The nanobody in this design series covered a mostly helical surface of a DUF86 domain-containing protein from Actinomycetes, where hydrophobic side chains lie among charged ones and loops border the helices. Every effect on binding described here came from computation rather than experiment, as did every structure.

Target sequence: MTADDKVSRLLDDLASIAQDAAHVVSLGEEAYLADDPQGRLLRNAGERIVIKVSTVVERLPQAFKDAHPEVEWLKIQRMRNLIAHHYDKVQADFVWATLRGRIPELTRQVKDS

Starting nanobody: EVQLLESGGGEVQPGGSLRLSCAASGFTISSYLMSWYRQAPGKQREWVSTIYRDGGTDYAESVKGRFTISRDNAKNTLYLQMSSLRAEDTAVYYCAREGPSTSGSWGYDVDVWGQGTLVTVKP

Predicted structure:
Amino acid sequence: MTADDKVSRLLDDLASIAQDAAHVVSLGEEAYLADDPQGRLLRNAGERIVIKVSTVVERLPQAFKDAHPEVEWLKIQRMRNLIAHHYDKVQADFVWATLRGRIPELTRQVKDS
Amino acid sequence: EVQLLESGGGEVQPGGSLRLSCAASGFTISSYLMSWYRQAPGKQREWVSTIYRDGGTDYAESVKGRFTISRDNAKNTLYLQMSSLRAEDTAVYYCAREGPSTSGSWGYDVDVWGQGTLVTVKP
Repeated sequence: MTADDKVSRLLDDLASIAQDAAHVVSLGEEAYLADDPQGRLLRNAGERIVIKVSTVVERLPQAFKDAHPEVEWLKIQRMRNLIAHHYDKVQADFVWATLRGRIPELTRQVKDS
Repeated sequence: EVQLLESGGGEVQPGGSLRLSCAASGFTISSYLMSWYRQAPGKQREWVSTIYRDGGTDYAESVKGRFTISRDNAKNTLYLQMSSLRAEDTAVYYCAREGPSTSGSWGYDVDVWGQGTLVTVKP
């Protein structure tokens, strides 16, 4: 598998993950943050989605990352550990903002290359 | 009111060791993510290591296995134990407190920087 093939597959994965993020966002912030079973399910899904983005970014070649210096690659890669060490609704607001804003922005940034 | 003060920098031979300290005042370090960053001459500031609220640790690949981050909650002090030092570790080392981004950035942002302490590894 060539480096270009690997990047193409990883970007396809990212696009799929971004669609999942958009779906969670479409269900609404109030539902996402609610202290009830639906809110817990949505927050679990949101956290998993962000972890999947971090995993895709970790696998991207350094040459690709060097070509996109506007992207906060290190911060994205660190998201897995940030999520693993969180413990309350304050972190849920942070994950929500990531799903709504950061993930769509990332897909635009890497698509324009 | 909120301050971070680094100490422990100096000159060292390759392969040597140093321990950096960061005294925090105005807040409780165990309530925050605490990190070390460094900046070599002519380069951008780069992340070195983080200790999370629950005590978990994480390291940049370039320092993994050689540097150890820790804290003493009773002294409200963050540490970086550096060993097997190399010329490329020469930099000003900064203590940092991190919190959730309010500026639209990924992850957490540094909201308090220390003044820095210089580490020089002789060629």

Residues are numbered sequentially along each chain, not by an antibody scheme. In the starting binder's CDR3 loop, Trp106 nestled among target residues including Ile76, Met79, Ile103 and Leu106, and Tyr108 lay against the target's Leu82 and Phe94. Binder Glu98 and Asp109 formed salt bridges with target Arg78 and Lys75, respectively. CDR2 covered the target from Arg78 to His85, and framework Trp47 leaned on target Leu74 and Arg78. Each mutant was built from the running best, initially this design, and compared with it.

With D58P+G104A, computed binding went down sharply. Binder Asp58 had hydrogen-bonded to target Asn81, and Gly104 had made a backbone hydrogen bond to target Arg102. The mutant could not be placed reliably. Both mutations restrict backbone flexibility, so either might have disturbed the fit.

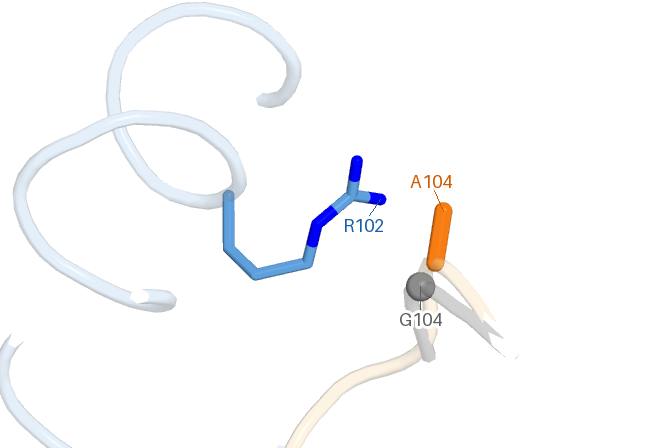
The G104A site near target Arg102, with the old residue in gray, the new in orange and the target in blue. These views use one predicted model apiece and draw its polar contacts as dashes; some don't hold up in repeat predictions, and the text doesn't count them.

W106Y+G107F was predicted to be very harmful, and no dependable bound structure emerged. Tyrosine offers less surface than tryptophan to the pocket around binder position 106, while phenylalanine adds bulk where Gly107 had only grazed target Met79, Leu82 and Phe94. Their effects could not be separated.

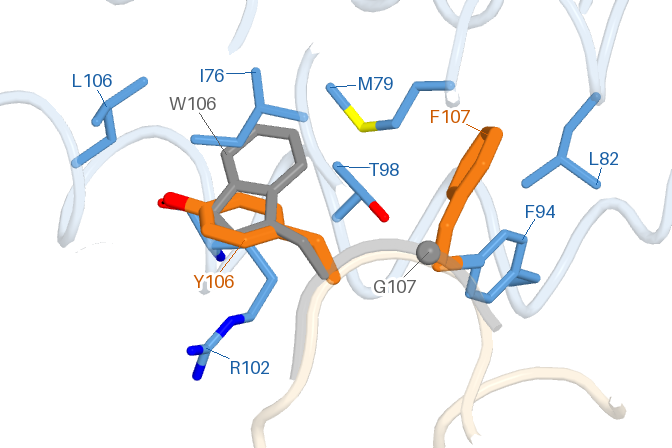
W106Y+G107F among target Ile76, Met79, Leu82, Phe94 and Leu106.

The modelled interface deteriorated badly with Y52V+W106H. Binder Tyr52 had rested on target Asn81, Leu82 and His85, whereas valine just brushed Leu82. The nanobody shifted, and its His106 met target Glu105 instead of the tryptophan's old partners. The smaller, more polar ring was probably a poor match for that largely hydrophobic pocket.

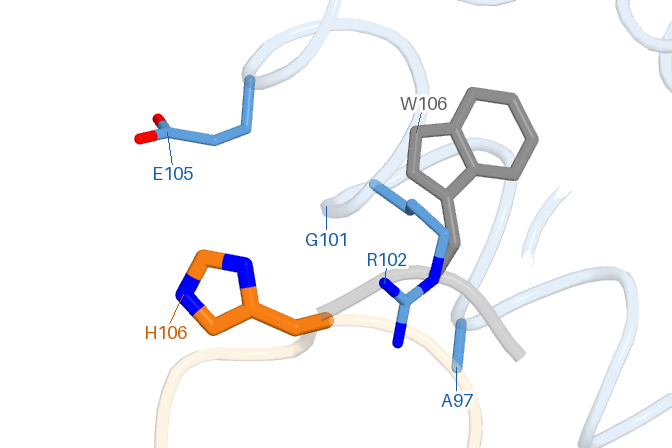
W106H near target Arg102 and Glu105, with the old binder laid onto the new pose.

Y52F+S105E was expected to reduce affinity greatly. The binder lost a hydroxyl at position 52 and the serine that had hydrogen-bonded to target Glu72 and Lys75. A glutamate so near Glu72 might be repelled, but there was no trustworthy pose in which to check.

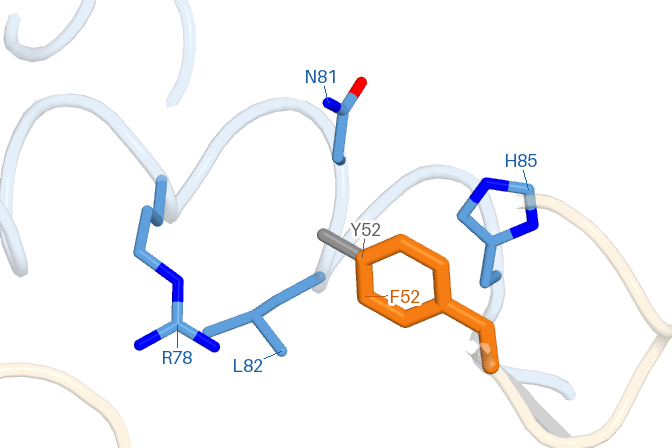
Y52F beside target Asn81, Leu82 and His85, with the mutant laid onto the earlier pose.

With R53K+G107Y, computed binding went up, and this mutant became the running best. Binder Tyr107 packed against target Lys75, Arg78, Met79 and Leu82 and hydrogen-bonded to Arg78, apparently filling space that glycine had left open, although binder Trp106 gave up its contact with Met79. In CDR2, Arg53 had lacked a steady partner, but Lys53 touched target His86 and made a backbone hydrogen bond to it. Either mutation could have contributed.

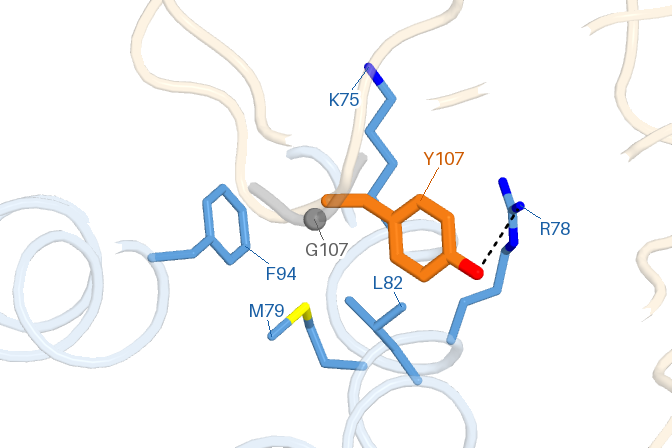
G107Y with target Lys75, Arg78, Met79, Leu82 and Phe94.

T50E+Y52S improved the modelled interface and was also carried forward. Binder Glu50 turned threonine's hydrogen bond with target Arg78 into a salt bridge, a natural pairing of opposite charges. Ser52 traded the tyrosine's packing for a hydrogen bond to target Asp88. Its CDR2 neighbours changed partners too: Lys53 moved from target His86 to Asp88, and Asp54 lost its hydrogen bond to target His85 but met Tyr87. The smaller side chain may have let CDR2 settle against this target loop.

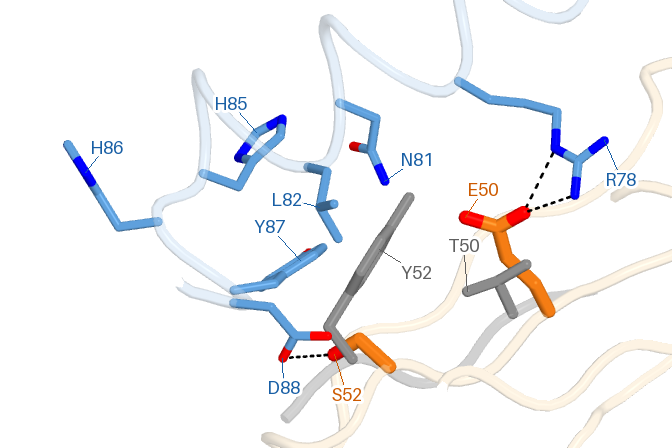
T50E+Y52S with target Arg78, His85, His86, Tyr87 and Asp88.

S52I+Y108F was predicted to be harmful. Isoleucine, which has no hydroxyl to offer, lay against target His85, and CDR2 lost its hydrogen bonds to Asp88. Binder Phe108 made a backbone hydrogen bond to target Lys75 in place of packing on Leu82 and Phe94, while binder Asp109 came close to the like-charged target Glu72.

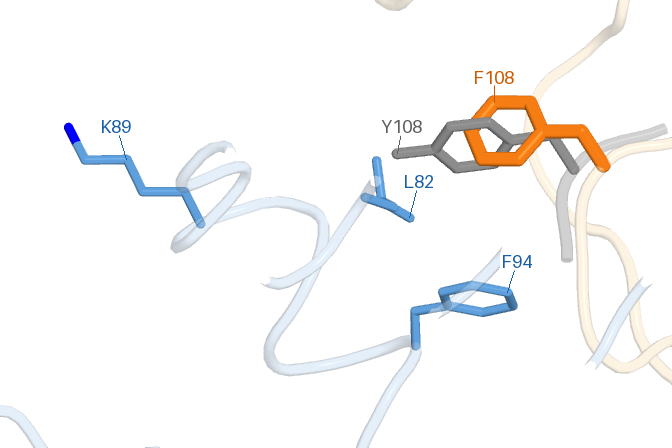
Y108F near target Leu82, Lys89 and Phe94.

T102P+Y107G sent computed binding steeply down. Binder position 102 had no lasting contact before or after, but Gly107 only skimmed the target where tyrosine had packed, and CDR2 lost bonds to target Asp88. This suggested that the ring mattered, though proline could also have distorted CDR3.

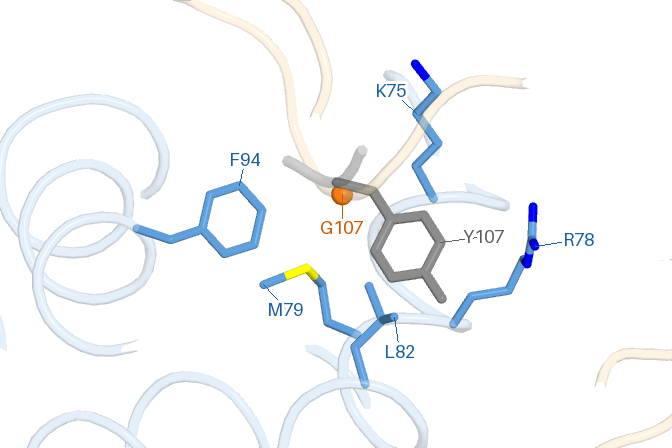
Y107G facing target Lys75, Arg78, Met79, Leu82 and Phe94.

For S105A+W106L, a large reduction in affinity was expected. Alanine could not keep serine's hydrogen bonds to target Glu72 and Lys75, and leucine retained only Lys75 from the tryptophan's surroundings. The whole binder shifted, suggesting that hydrophobic character alone was not enough to hold this part of CDR3.

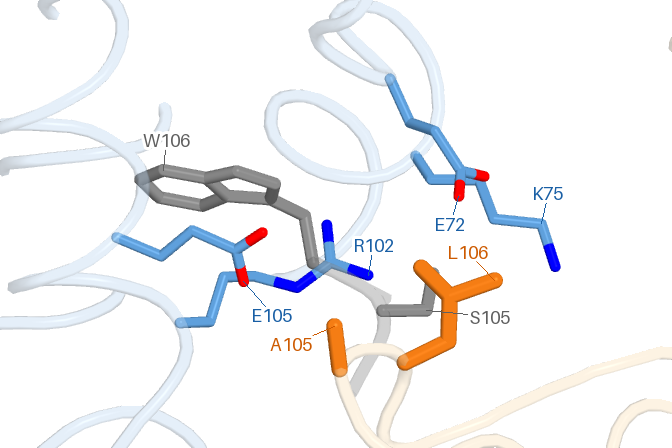
S105A+W106L near target Glu72, Lys75 and Arg102, with the old binder laid onto the new pose.

E50W+G104D made the modelled interface deteriorate severely, leaving no credible bound arrangement. Tryptophan could not replace Glu50's salt bridge to target Arg78, and aspartate may have disfavored the backbone shape that let binder Gly104 bond to target Arg102.

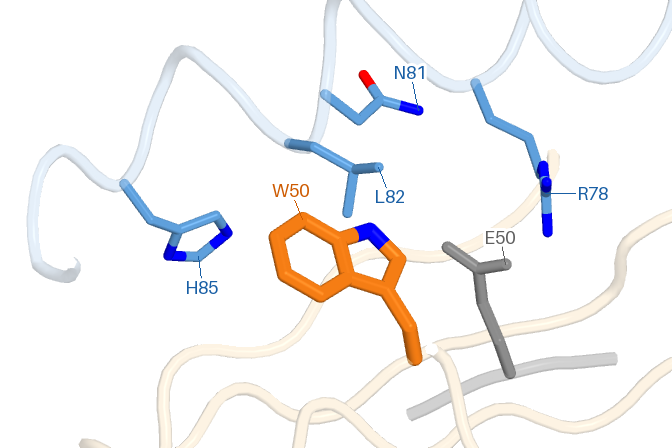
E50W beside target Arg78, Asn81, Leu82 and His85.

With S52Y+Y107A, computed binding fell a long way. Binder Tyr52 returned to target Asn81, Leu82 and His85, but the pose moved and the hydrogen bonds to Asp88 disappeared. Ala107 reached only target Met79, so a methyl group seemed an inadequate substitute for the ring.

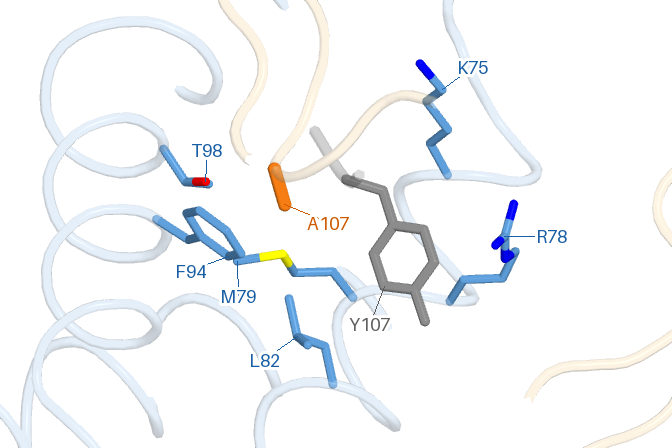
Y107A with target Lys75, Arg78, Met79 and Leu82.

S105D+Y108F was predicted to be highly harmful. It put a negative charge where the binder had bonded to target Glu72 and removed a hydroxyl from the ring on target Leu82 and Phe94. Charge repulsion was a plausible cause, but the binder's position was too uncertain to tell.

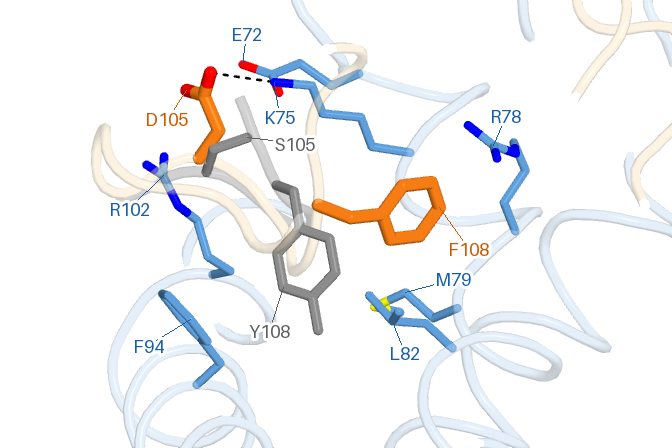
S105D+Y108F with target Glu72, Lys75, Leu82 and Phe94.

S105N+Y107F was expected to cut affinity substantially, and it gave no reliable pose. Neither mutation changes charge. Asparagine may have been too long to reproduce serine's bonds to target Glu72 and Lys75, or the hydroxyl of binder Tyr107 may have mattered in a way its contacts did not reveal.

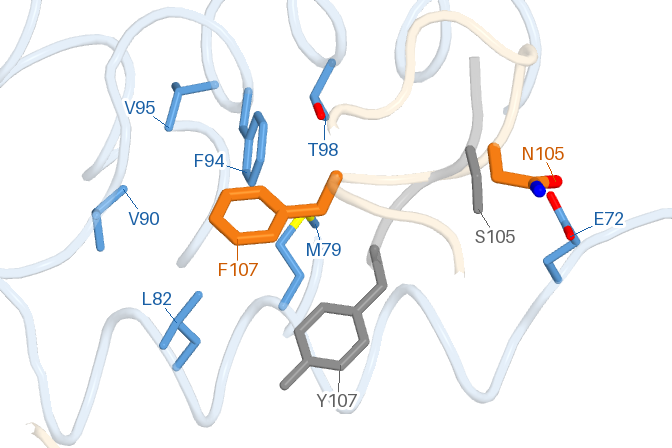
S105N+Y107F near target Glu72, Met79, Leu82 and Phe94.

The modelled interface deteriorated with E50T+S105G. The salt bridge from binder position 50 to target Arg78 reverted to a hydrogen bond, and Gly105 made a backbone bond to target Thr98 instead of serine's bonds to Glu72 and Lys75. Binder Leu33 gained contact with target Leu82, but CDR2 lost bonds to Asp88.

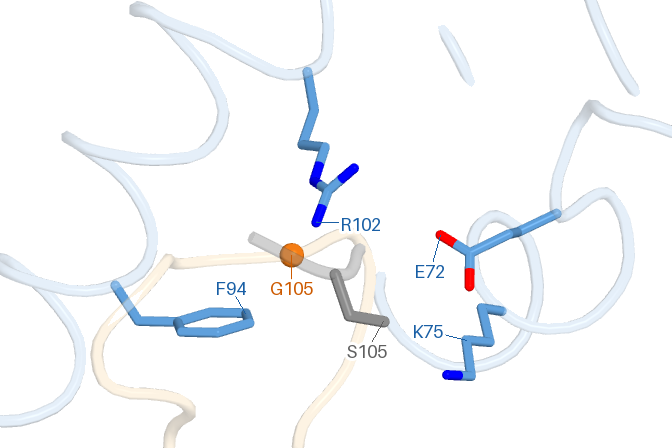
S105G with target Glu72, Lys75, Phe94 and Arg102.

W106Y+Y107W drove computed binding far down, with no convincing placement on the target. Swapping these neighbouring binder rings preserved the loop's composition, so the size and shape of the ring at each site probably mattered more than total aromatic content.

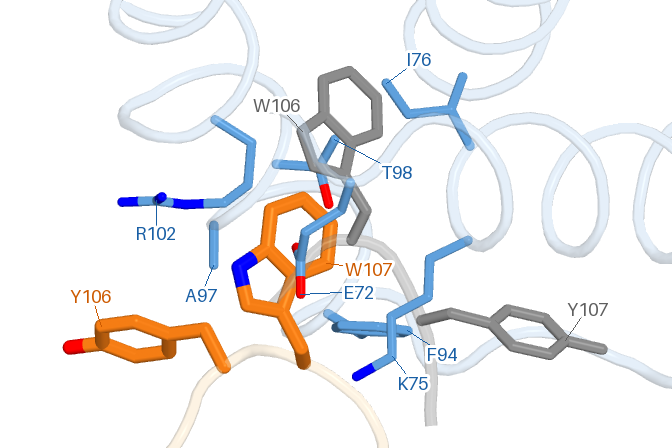
W106Y+Y107W near target Lys75, Ile76, Phe94 and Thr98, with the mutant laid onto the earlier pose.

K53N+S105D was predicted to do considerable harm. Binder Asp105 gained salt bridges to target Lys75 and Arg102 but sat near the negative Glu72. Meanwhile, binder Asn53 found no steady partner, and CDR2 lost contacts with target Tyr87 and Asp88. The new salt bridges apparently could not offset those costs.

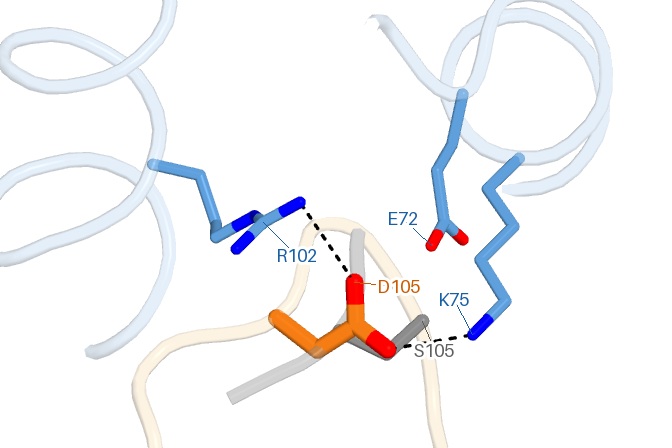
S105D among target Glu72, Lys75 and Arg102.

With S105A+Y107F, the modelled interface deteriorated drastically. Each mutation removes only a hydroxyl, yet no well-defined complex remained. Losing the serine's bonds to target Glu72 and Lys75 was a likely contributor, although Y107F, never tested alone, could have shared responsibility.

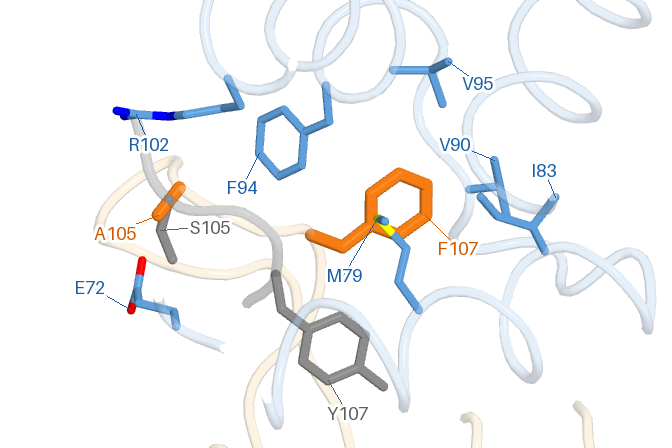
S105A+Y107F near target Glu72, Met79, Phe94 and Arg102.

The best design overall carried T50E+Y52S+R53K+G107Y. It had a confidently modelled interface and was predicted to bind better than the starting nanobody.

Final sequence: EVQLLESGGGEVQPGGSLRLSCAASGFTISSYLMSWYRQAPGKQREWVSEISKDGGTDYAESVKGRFTISRDNAKNTLYLQMSSLRAEDTAVYYCAREGPSTSGSWYYDVDVWGQGTLVTVKP

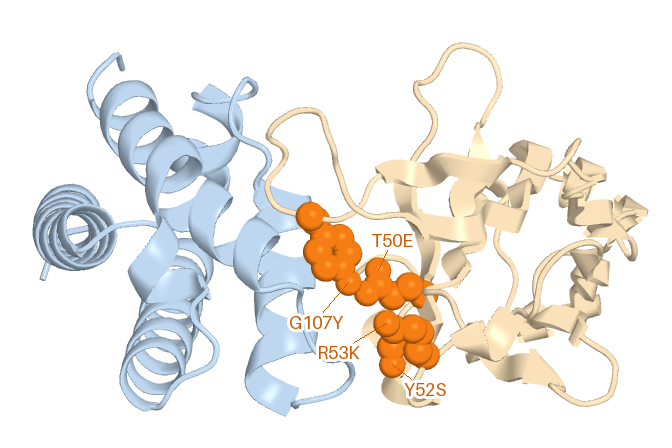
The final complex, with the target in pale blue, the binder in pale orange and side chains that differ from the start as orange spheres.

For this target, the predictions favor a CDR3 with tryptophan at 106 in the pocket lined by target Ile76, Ile103 and Leu106, tyrosine at 107 across target Lys75, Arg78, Met79 and Leu82, and tyrosine at 108 on target Leu82 and Phe94. Just before these rings, they favor a flexible Gly104 and a small, neutral Ser105 that can bond to both target Glu72 and Lys75. Acidic binder residues suit the target's positive charges, with Glu50 and Glu98 at Arg78 and Asp109 at Lys75. In CDR2, a small polar Ser52 beside Lys53 suits the target loop around Asp88.

The predictions argue against shrinking binder positions 106 or 107, replacing Ser105, giving up the charge at 50 or restoring bulk at 52. Because the mutations came in pairs, these preferences are best supported as a combination, and the share belonging to any single residue remains an inference.